# Substitutions in a minibinder against a type-4 uracil-DNA glycosylase

Target, the type-4 uracil-DNA glycosylase from Betaproteobacteria: MLSRDDVYKELGIAPAWRLRDTASEARAPVCGWEQLSDAVAHCTRCRLAATRTQGVLGVGDREADWLVVGEAPGADEDRLGEPFVGKAGKLLDAMLASIGIARGDNVYITNVLKSRPPGNRDPEADEVAACMPYLLAQIDLVKPKLILALGRFAAQSLLATDAALGSLRGRVHSFQNIPLVVTYHPAYLLRNLPDKARAWEDLCLARRTIQRL

Starting binder, 75 residues: DDDDDDDDYDYSAASWLMDIAKSYSGLREEDGVSEEEIREFLKNASPPELRRFLDAVEAGDREAAKAIIRSFLSR

Predicted starting complex, target first:
Amino acid sequence: MLSRDDVYKELGIAPAWRLRDTASEARAPVCGWEQLSDAVAHCTRCRLAATRTQGVLGVGDREADWLVVGEAPGADEDRLGEPFVGKAGKLLDAMLASIGIARGDNVYITNVLKSRPPGNRDPEADEVAACMPYLLAQIDLVKPKLILALGRFAAQSLLATDAALGSLRGRVHSFQNIPLVVTYHPAYLLRNLPDKARAWEDLCLARRTIQRL
Amino acid sequence: DDDDDDDDYDYSAASWLMDIAKSYSGLREEDGVSEEEIREFLKNASPPELRRFLDAVEAGDREAAKAIIRSFLSR
């Protein structure tokens, strides 16, 4: 059994409340889910509109306590119109199940980008900037109790930082007074067994954080 | 053969938790709890039993984690 000091350290850790670095960033003007869905479906704000099959808004419980944010749609997601339906999505489902939540059951799942980059290349900064207002609107509509950011792009976009993923893990951040926990993207974890244990630590931190609210 | 590579990864929650248990808690064959015993527990344990096991793994308490599995298997 871990020492009593380990337990007290966890209990004594307040959520990492920081200045709202994105407080001055304008929120999207959309008012509801129907308007937001239409905006993403017809969006031409960046070059990805020309190469995608469709916009991929999100999936799950629109009143969820948990908001899960990944990077961008892949090929399967672009074709099917739902986030995280490929191999990385299957692993994500297993990860969520291990902490007692599931797609469509108190979880809403989305990505920073709503459009697939061609060839699954990394997002570009201008693509992220153009698409970010949709994510901010989703956060306002879902009103989650905790945000789980999956991978570098999600973490850096939401926290407005260029800090490395490894330096952002292990603590509770704040986005607009919502606790935010960072972990690895499931696509990375598919081929990296040792980091699965670190991702489990992040999931446990997130679960403890939401349970304290 | 090589049918166990990343392209054939078992995406079940049980496989995910197996990887965690083996990597994080130090649960290993030499610790007296086999991979098959862990798998049986993960498939069949009640929600409260699974929660207690996961809490022990999170705490790094290998002996508690083993005891929970052994208690399950002895029923």
């Amino acid at each position: 059994m871990l020492s009593r000091d380990d337990v007290y350290k966890e209990l004594g850790i307040a959520p990492a409340w920081r200045l709202r670095d994105t407080a001055s960033e304008a929120r999207a003007p959309v008012c509801g889910w129907e308007q937001l869905s239409d905006a993403v479906a017809h969006c031409t704000r960046c070059r990805l509109a020309a190469t995608r099959t469709q916009g991929v808004l999100g999936v799950g419980d629109r009143e969820a306590d948990w908001l899960v944010v990944g990077e961008a749609p892949g090929a399967d997601e672009d074709r099917l119109g739902e986030p995280f339906v490929g191999k990385a999505g299957k692993l994500l489902d297993a990860m969520l199940a291990s902490i007692g939540i599931a797609r469509g059951d108190n979880v809403y799942i989305t990505n920073v980008l709503k459009s697939r980059p061609p060839g699954n290349r990394d997002p570009e900064a201008d693509e992220v900037a153009a698409c970010m207002p949709y994510l901010l609107a989703q956060i306002d509509l879902v009103k989650p109790k905790l945000i789980l950011a999956l991978g570098r792009f999600a973490a850096q976009s939401l926290l407005a930082t260029d800090a490395a993923l490894g330096s952002l893990r292990g603590r509770v951040h704040s986005f607009q007074n919502i606790p935010l926990v960072v972990t690895y993207h499931p696509a990375y974890l598919l081929r990296n067994l040792p980091d699965k244990a670190r991702a489990w630590e992040d999931l446990c931190l997130a679960r403890r954080t939401i349970q304290r609210l | 053969d090589d049918d166990d590579d990343d392209d054939d990864y078992d995406y079940s929650a049980a496989s995910w938790l197996m990887d965690i248990a083996k990597s994080y808690s130090g649960l290993r064959e030499e610790d007296g709890v086999s991979e098959e015993e862990i798998r049986e527990f993960l498939k069949n344990a009640s929600p409260p039993e699974l929660r207690r096991f996961l809490d022990a793994v999170e705490a790094g308490d290998r002996e508690a984690a083993k005891a929970i599995i052994r208690s399950f298997l002895s029923r």

The target site is mostly helical and spans two stretches, K87 to G100 and L189 to R208. It mixes nonpolar side chains, such as L91, M95, I99 and W200, with charged ones, such as K196, E201 and R207. Below, residues numbered above 75 belong to the target and all others to the binder.

All structures and binding effects here are computed, so however plausible they look, none has been measured. Each variant is made from the baseline, the best design so far, and compared with it.

## 1. R51M and E58A

Q: The starting binder cannot be placed reliably on the target. What happens when two charged residues in its helix 4 become nonpolar, through R51M and E58A?

A: By the model, binding is about as likely as before. The placement remains uncertain, leaving no contacts to interpret, and the starting design stays the baseline.

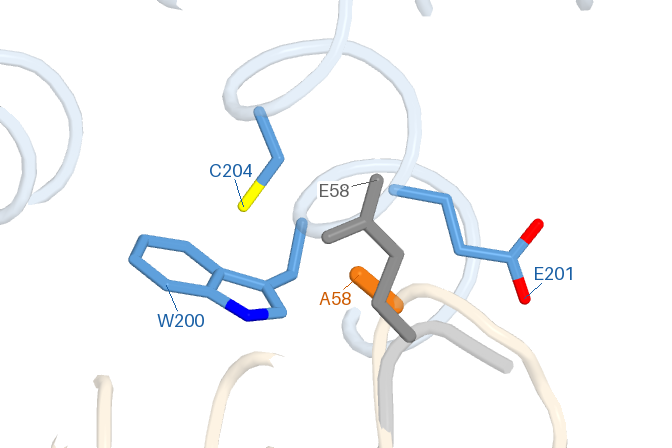
E58A near target W200, E201 and C204, with the old binder laid onto the new pose, the old side chain gray, the new one orange and target residues blue. In every panel, a dashed line is a polar contact in that particular model; the text counts only contacts that most of the models share.

## 2. D4Y and Y24R

Q: Neither D4 in helix 1 nor Y24 in a loop has contacts that can be trusted. What do D4Y and Y24R do?

A: The modelled interaction gets stronger, and both enter the baseline. R24 lies against target A197, W200 and E201, forming a salt bridge with E201, while Y4 has no consistent partner. The charge pair may help position the binder, though the substitutions are not tested separately.

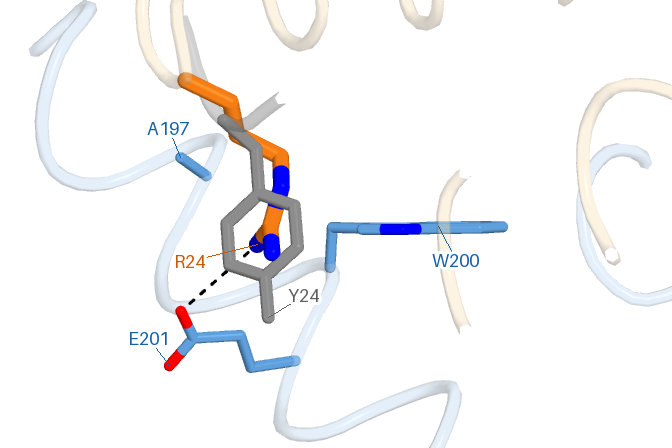
Y24R with target A197, W200 and E201.

## 3. W16F and E58A

Q: W16 in helix 2 touches target L91, A94, M95, L189, K196 and W200 and hydrogen-bonds to S98. E58 meets C204 and forms salt bridges with R207 and R208. How does the binder fare with W16F and E58A?

A: The prediction hardly moves, and neither is kept. F16 contacts M95, S98, K196, W200 and L203 without the hydrogen bond, A58 makes no regular contact, and binder A13 reaches S98. A smaller aromatic ring seems adequate for this largely nonpolar patch.

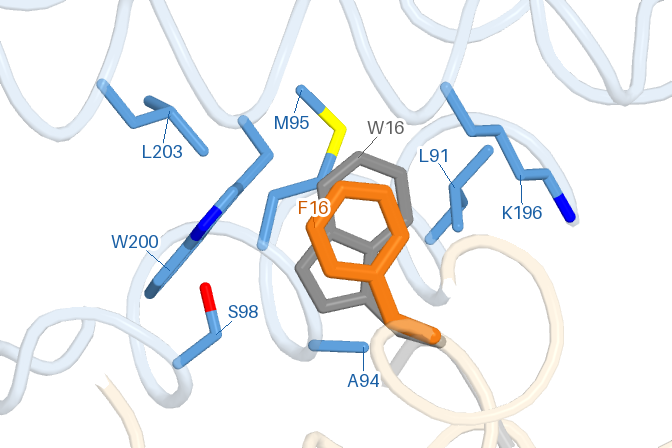
W16F among target L91, M95, S98 and W200.

## 4. W16F and R24Y

Q: W16 occupies that same patch, and R24 touches target A197, W200 and E201. What follows from combining W16F with R24Y?

A: This variant is less likely to bind, by the model, and is set aside. It has no dependable placement. Since W16F is tolerated in variant 3, the likelier cause is that neutral tyrosine cannot replace arginine's salt bridge to E201.

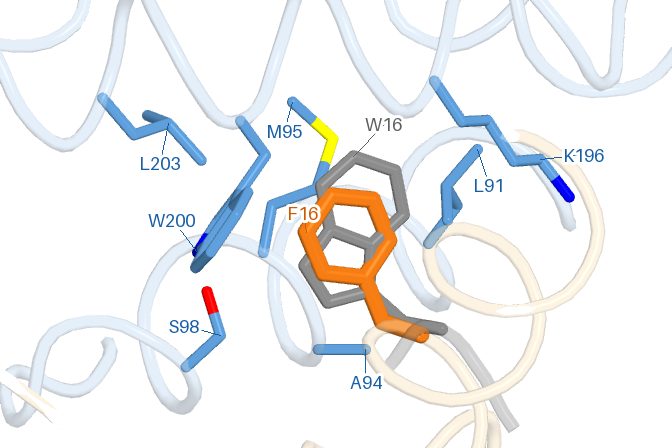
W16F beside target M95, S98, K196 and W200.

## 5. S12V and I20H

Q: Loop residue S12 grazes target A94, while I20 in helix 2 rests against K196 and W200. What is the effect of S12V with I20H?

A: The modelled interaction gets much weaker, so the baseline stands. The binder's position becomes uncertain. Polar histidine may be a poor match for the W200 ring and the hydrocarbon stem of K196, but valine in the loop could also contribute.

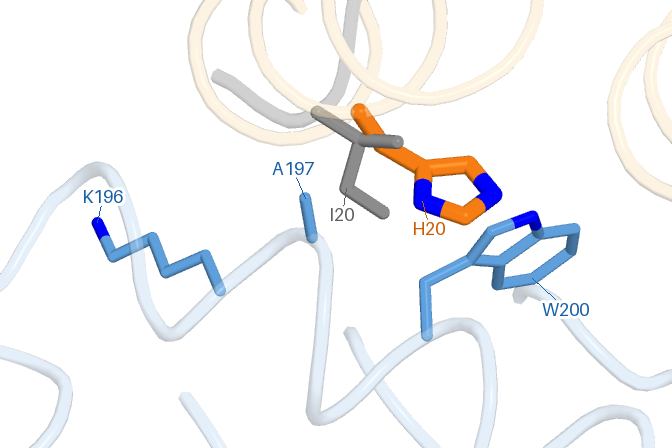
I20H near target K196, A197 and W200, with the variant laid onto the earlier design's pose.

## 6. D19Y and I20A

Q: D19 in helix 2 touches target L193 and forms a salt bridge with K196, which I20 also contacts. How do D19Y and I20A change the prediction?

A: Binding becomes less likely, by the model, and both are discarded. No reliable pose emerges. Tyrosine removes the charge facing K196 and alanine offers less surface to W200, so either could be responsible.

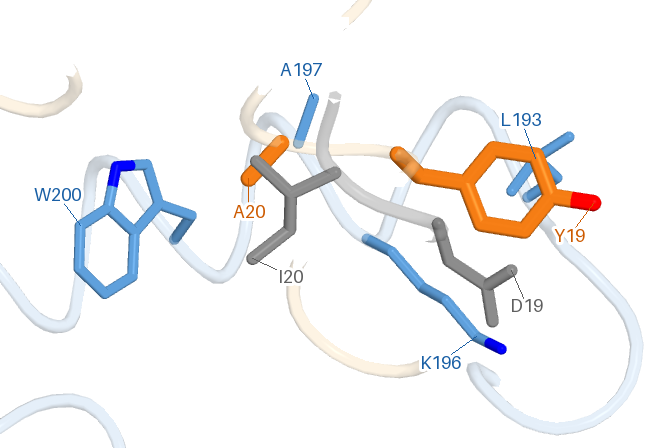
D19Y and I20A near target L193, K196, A197 and W200, with the variant laid onto the earlier design's pose.

## 7. P47V and E58A

Q: In helix 4, P47 has no consistent target contact, whereas E58 pairs with R207 and R208. What comes of P47V together with E58A?

A: The modelled interaction gets much stronger, making this the baseline. V47 nestles against I99 and R207, and A58 gives up the glutamate's contacts. Elsewhere, binder A13 meets S98, L50 meets W200, and R51 trades an unfavorable closeness to R207 for a salt bridge with E201.

Earlier variants carrying E58A show no gain, which points to valine or the combination. Unlike proline, valine has a backbone NH and no constraining ring, so it may let helix 4 sit differently.

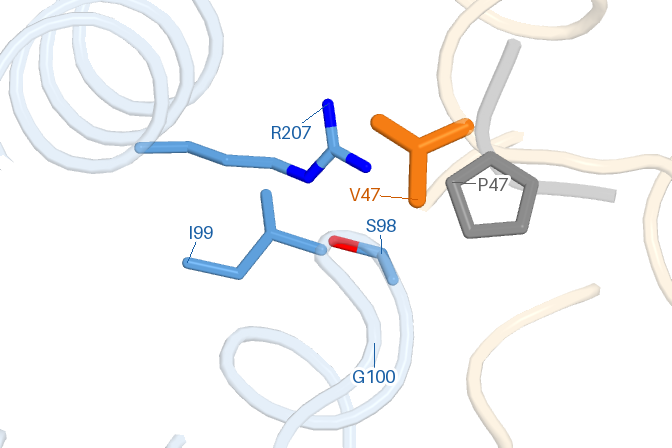
P47V near target S98, I99, G100 and R207, with the old binder laid onto the new pose.

## 8. L50R

Q: L50 in helix 4 now leans on target W200. What does L50R do alone?

A: By the model, the variant is more likely to bind, and it becomes the baseline. R50 still touches W200 and adds a hydrogen bond to the S98 backbone. Binder R51 also reaches W200, while W16 gains A199 and L203 and leaves A94. Arginine probably suits this spot because its long stem preserves packing while its tip donates a hydrogen bond.

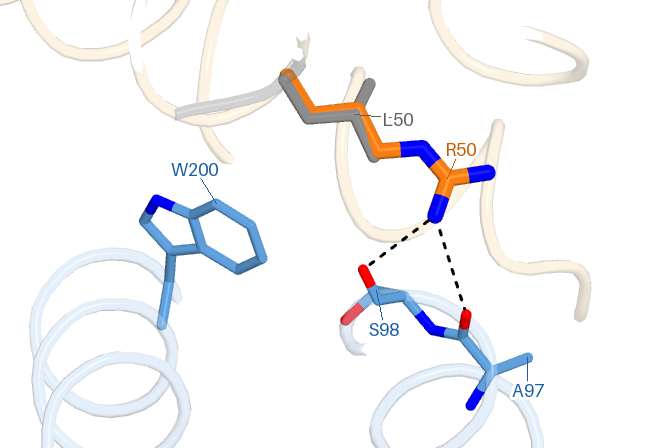
L50R with target A97, S98 and W200.

## 9. W16F and P48D

Q: W16 now touches target L91, M95, L189, K196, A199, W200 and L203 and hydrogen-bonds to S98. P48 in helix 4 only brushes R207. What results from W16F and P48D?

A: The modelled interaction is about as strong as before, and neither is adopted. D48 forms a salt bridge with R207 and F16 sits as in variant 3, but binder R51 loses W200 and E201. The gains and losses may cancel.

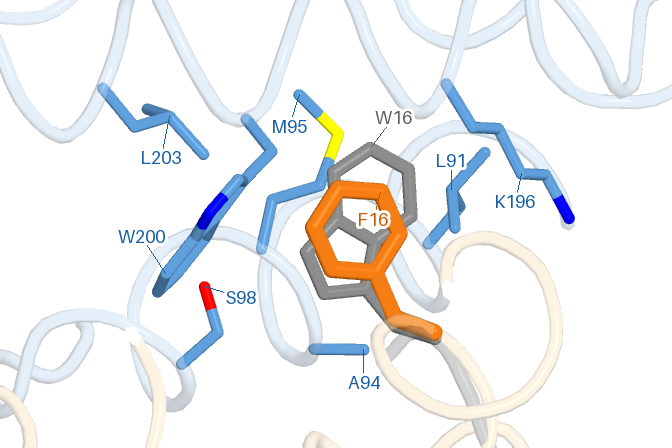
W16F with target L91, M95, W200 and L203.

## 10. L54A

Q: L54 in helix 4 contacts only target W200. What happens when L54A shortens it?

A: Binding is far less likely, by the model, so leucine stays. The binder can no longer be placed with confidence. This lone substitution suggests that nonpolar bulk against W200 is central, though leucine may also support the binder's fold.

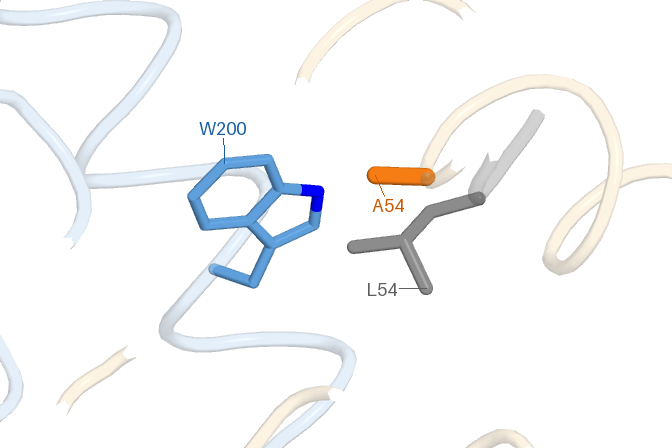
L54A beside target W200, with the variant laid onto the earlier design's pose.

## 11. W16F and R62K

Q: W16 lies against target M95, W200 and their neighbors, while R62 in helix 5 has no regular partner on the target. How do W16F and R62K fare?

A: The predicted chance of binding is essentially unchanged, and the baseline holds. F16 again retains M95, K196, W200 and L203. K62 keeps the positive charge and stays out of the interface, probably explaining its tolerance.

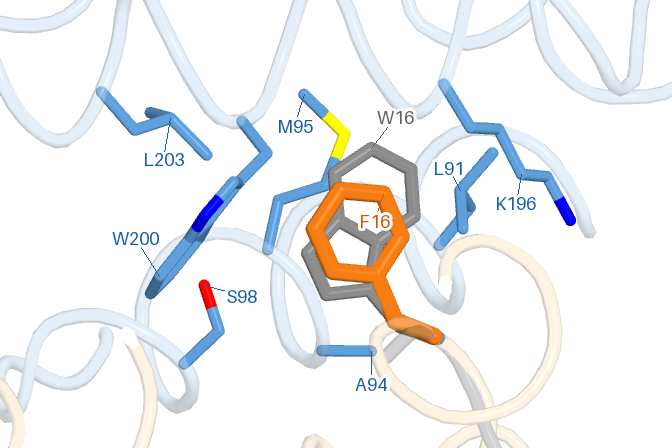
W16F amid target M95, K196, W200 and L203.

## 12. W16F and V47P

Q: V47 touches target I99 and R207, and W16 fills its usual patch. What does pairing W16F with V47P do?

A: The modelled interaction weakens sharply, and the variant is dropped. F16 makes its familiar contacts and P47 still touches I99 and R207. Binder R51 loses W200, but that also occurs in variant 9, so the contacts explain little. Given the tolerance of W16F elsewhere, proline's effect on the helix backbone is the likelier cause.

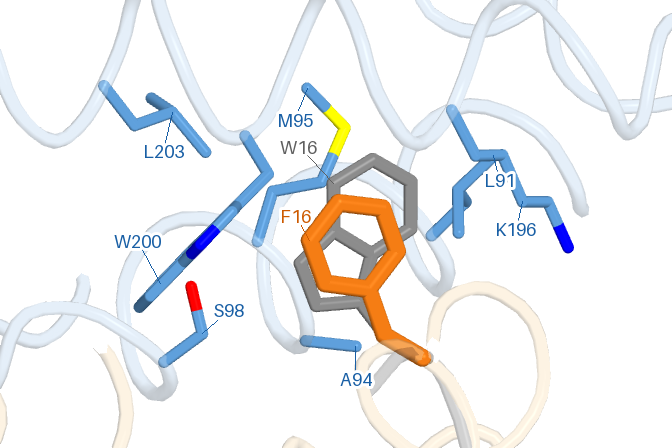
W16F near target A94, M95, S98 and W200.

## 13. W16F and M18L

Q: In helix 2, W16 faces target M95 and W200, whereas M18 makes no lasting target contact. What is predicted for W16F with M18L?

A: The model finds binding about equally likely, and neither is carried forward. F16 packs as before and L18 finds no target partner, consistent with a mild nonpolar exchange outside the interface.

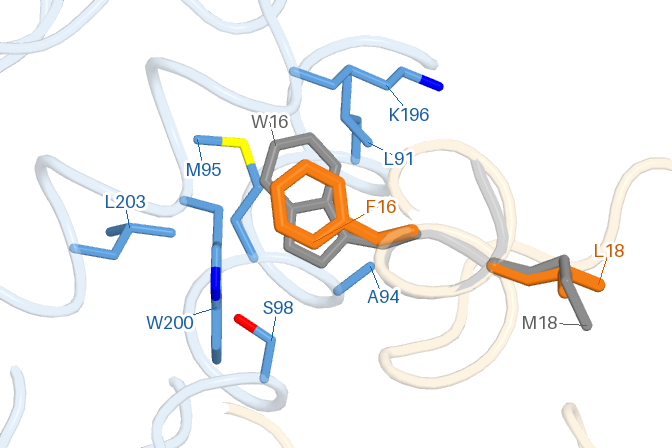
W16F and M18L, with target L91, M95, S98 and W200.

## 14. R24Y and V47P

Q: In the baseline, R24 forms a salt bridge with target E201, and V47 meets I99 and R207. What happens with R24Y and V47P?

A: This variant is much less likely to bind, by the model, and is not kept. Y24 touches A197 with no salt bridge, P47 retains only R207, and binder W16 loses W200. Each substitution also appears in another variant with weaker predicted binding, so both may contribute.

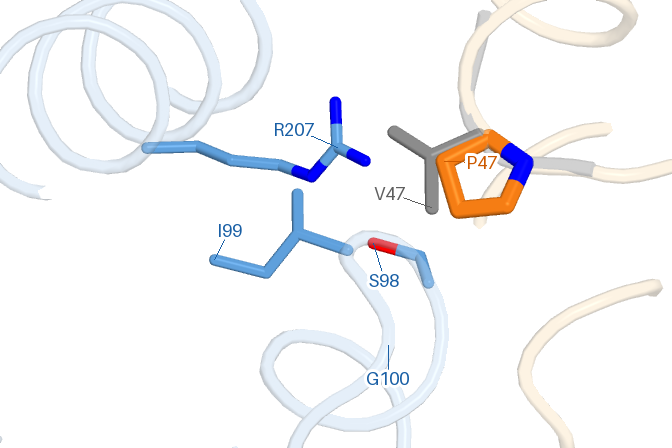
V47P with target S98, I99, G100 and R207.

## 15. F41A

Q: F41 in helix 3 has no persistent contact with the target. What does removing its ring through F41A do?

A: The modelled interaction stays about level, and the baseline is retained. A41 likewise has no target partner, suggesting that the predicted interface does not depend on this ring.

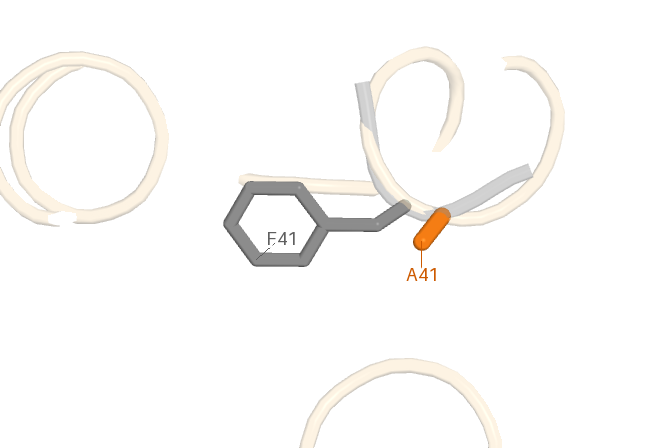
F41A, with no target residue close enough to be drawn.

## The final design and what the target wants

The best design is variant 8, carrying D4Y, Y24R, P47V, L50R and E58A. By the model, it is far more likely to bind than the start, and its interface is confidently predicted.

Final binder: DDDYDDDDYDYSAASWLMDIAKSRSGLREEDGVSEEEIREFLKNASVPERRRFLDAVAAGDREAAKAIIRSFLSR

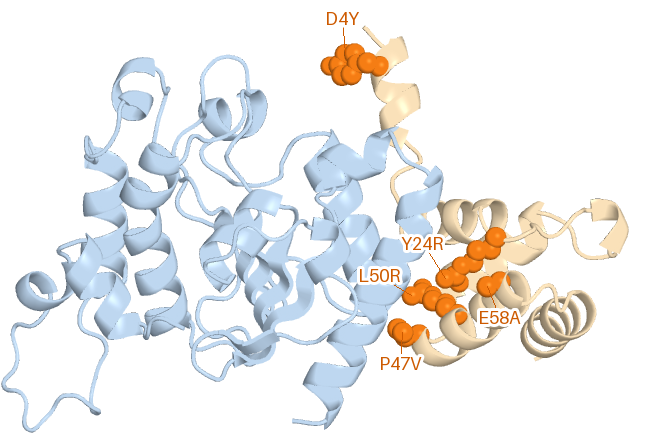
The final complex, with the target pale blue, the binder pale orange and side chains that differ from the start as orange spheres.

The predictions favor surrounding target W200 with binder helices 2 and 4, through W16, L17, I20, R50, R51 and L54. Position 16 accepts either tryptophan or phenylalanine. Position 54 favors leucine's nonpolar bulk, and position 20 probably needs similar character, although it is never changed alone. At position 50, arginine is preferred to leucine, apparently because it also reaches the S98 backbone.

Around this center, the predictions favor valine at 47 against I99 and R207, arginine at 24 opposite E201, and possibly aspartate at 19 opposite K196, all inferred from paired substitutions. Binder R51 also pairs with E201, while Y11, A13 and S23 add contacts whose importance is untested.

Changes tried at 18, 41 and 62 make little predicted difference, and an added salt bridge, as at 48, need not help. The predictions argue against alanine at 54 and, less directly, against proline at 47, tyrosine at 24, and a small or polar side chain at 20.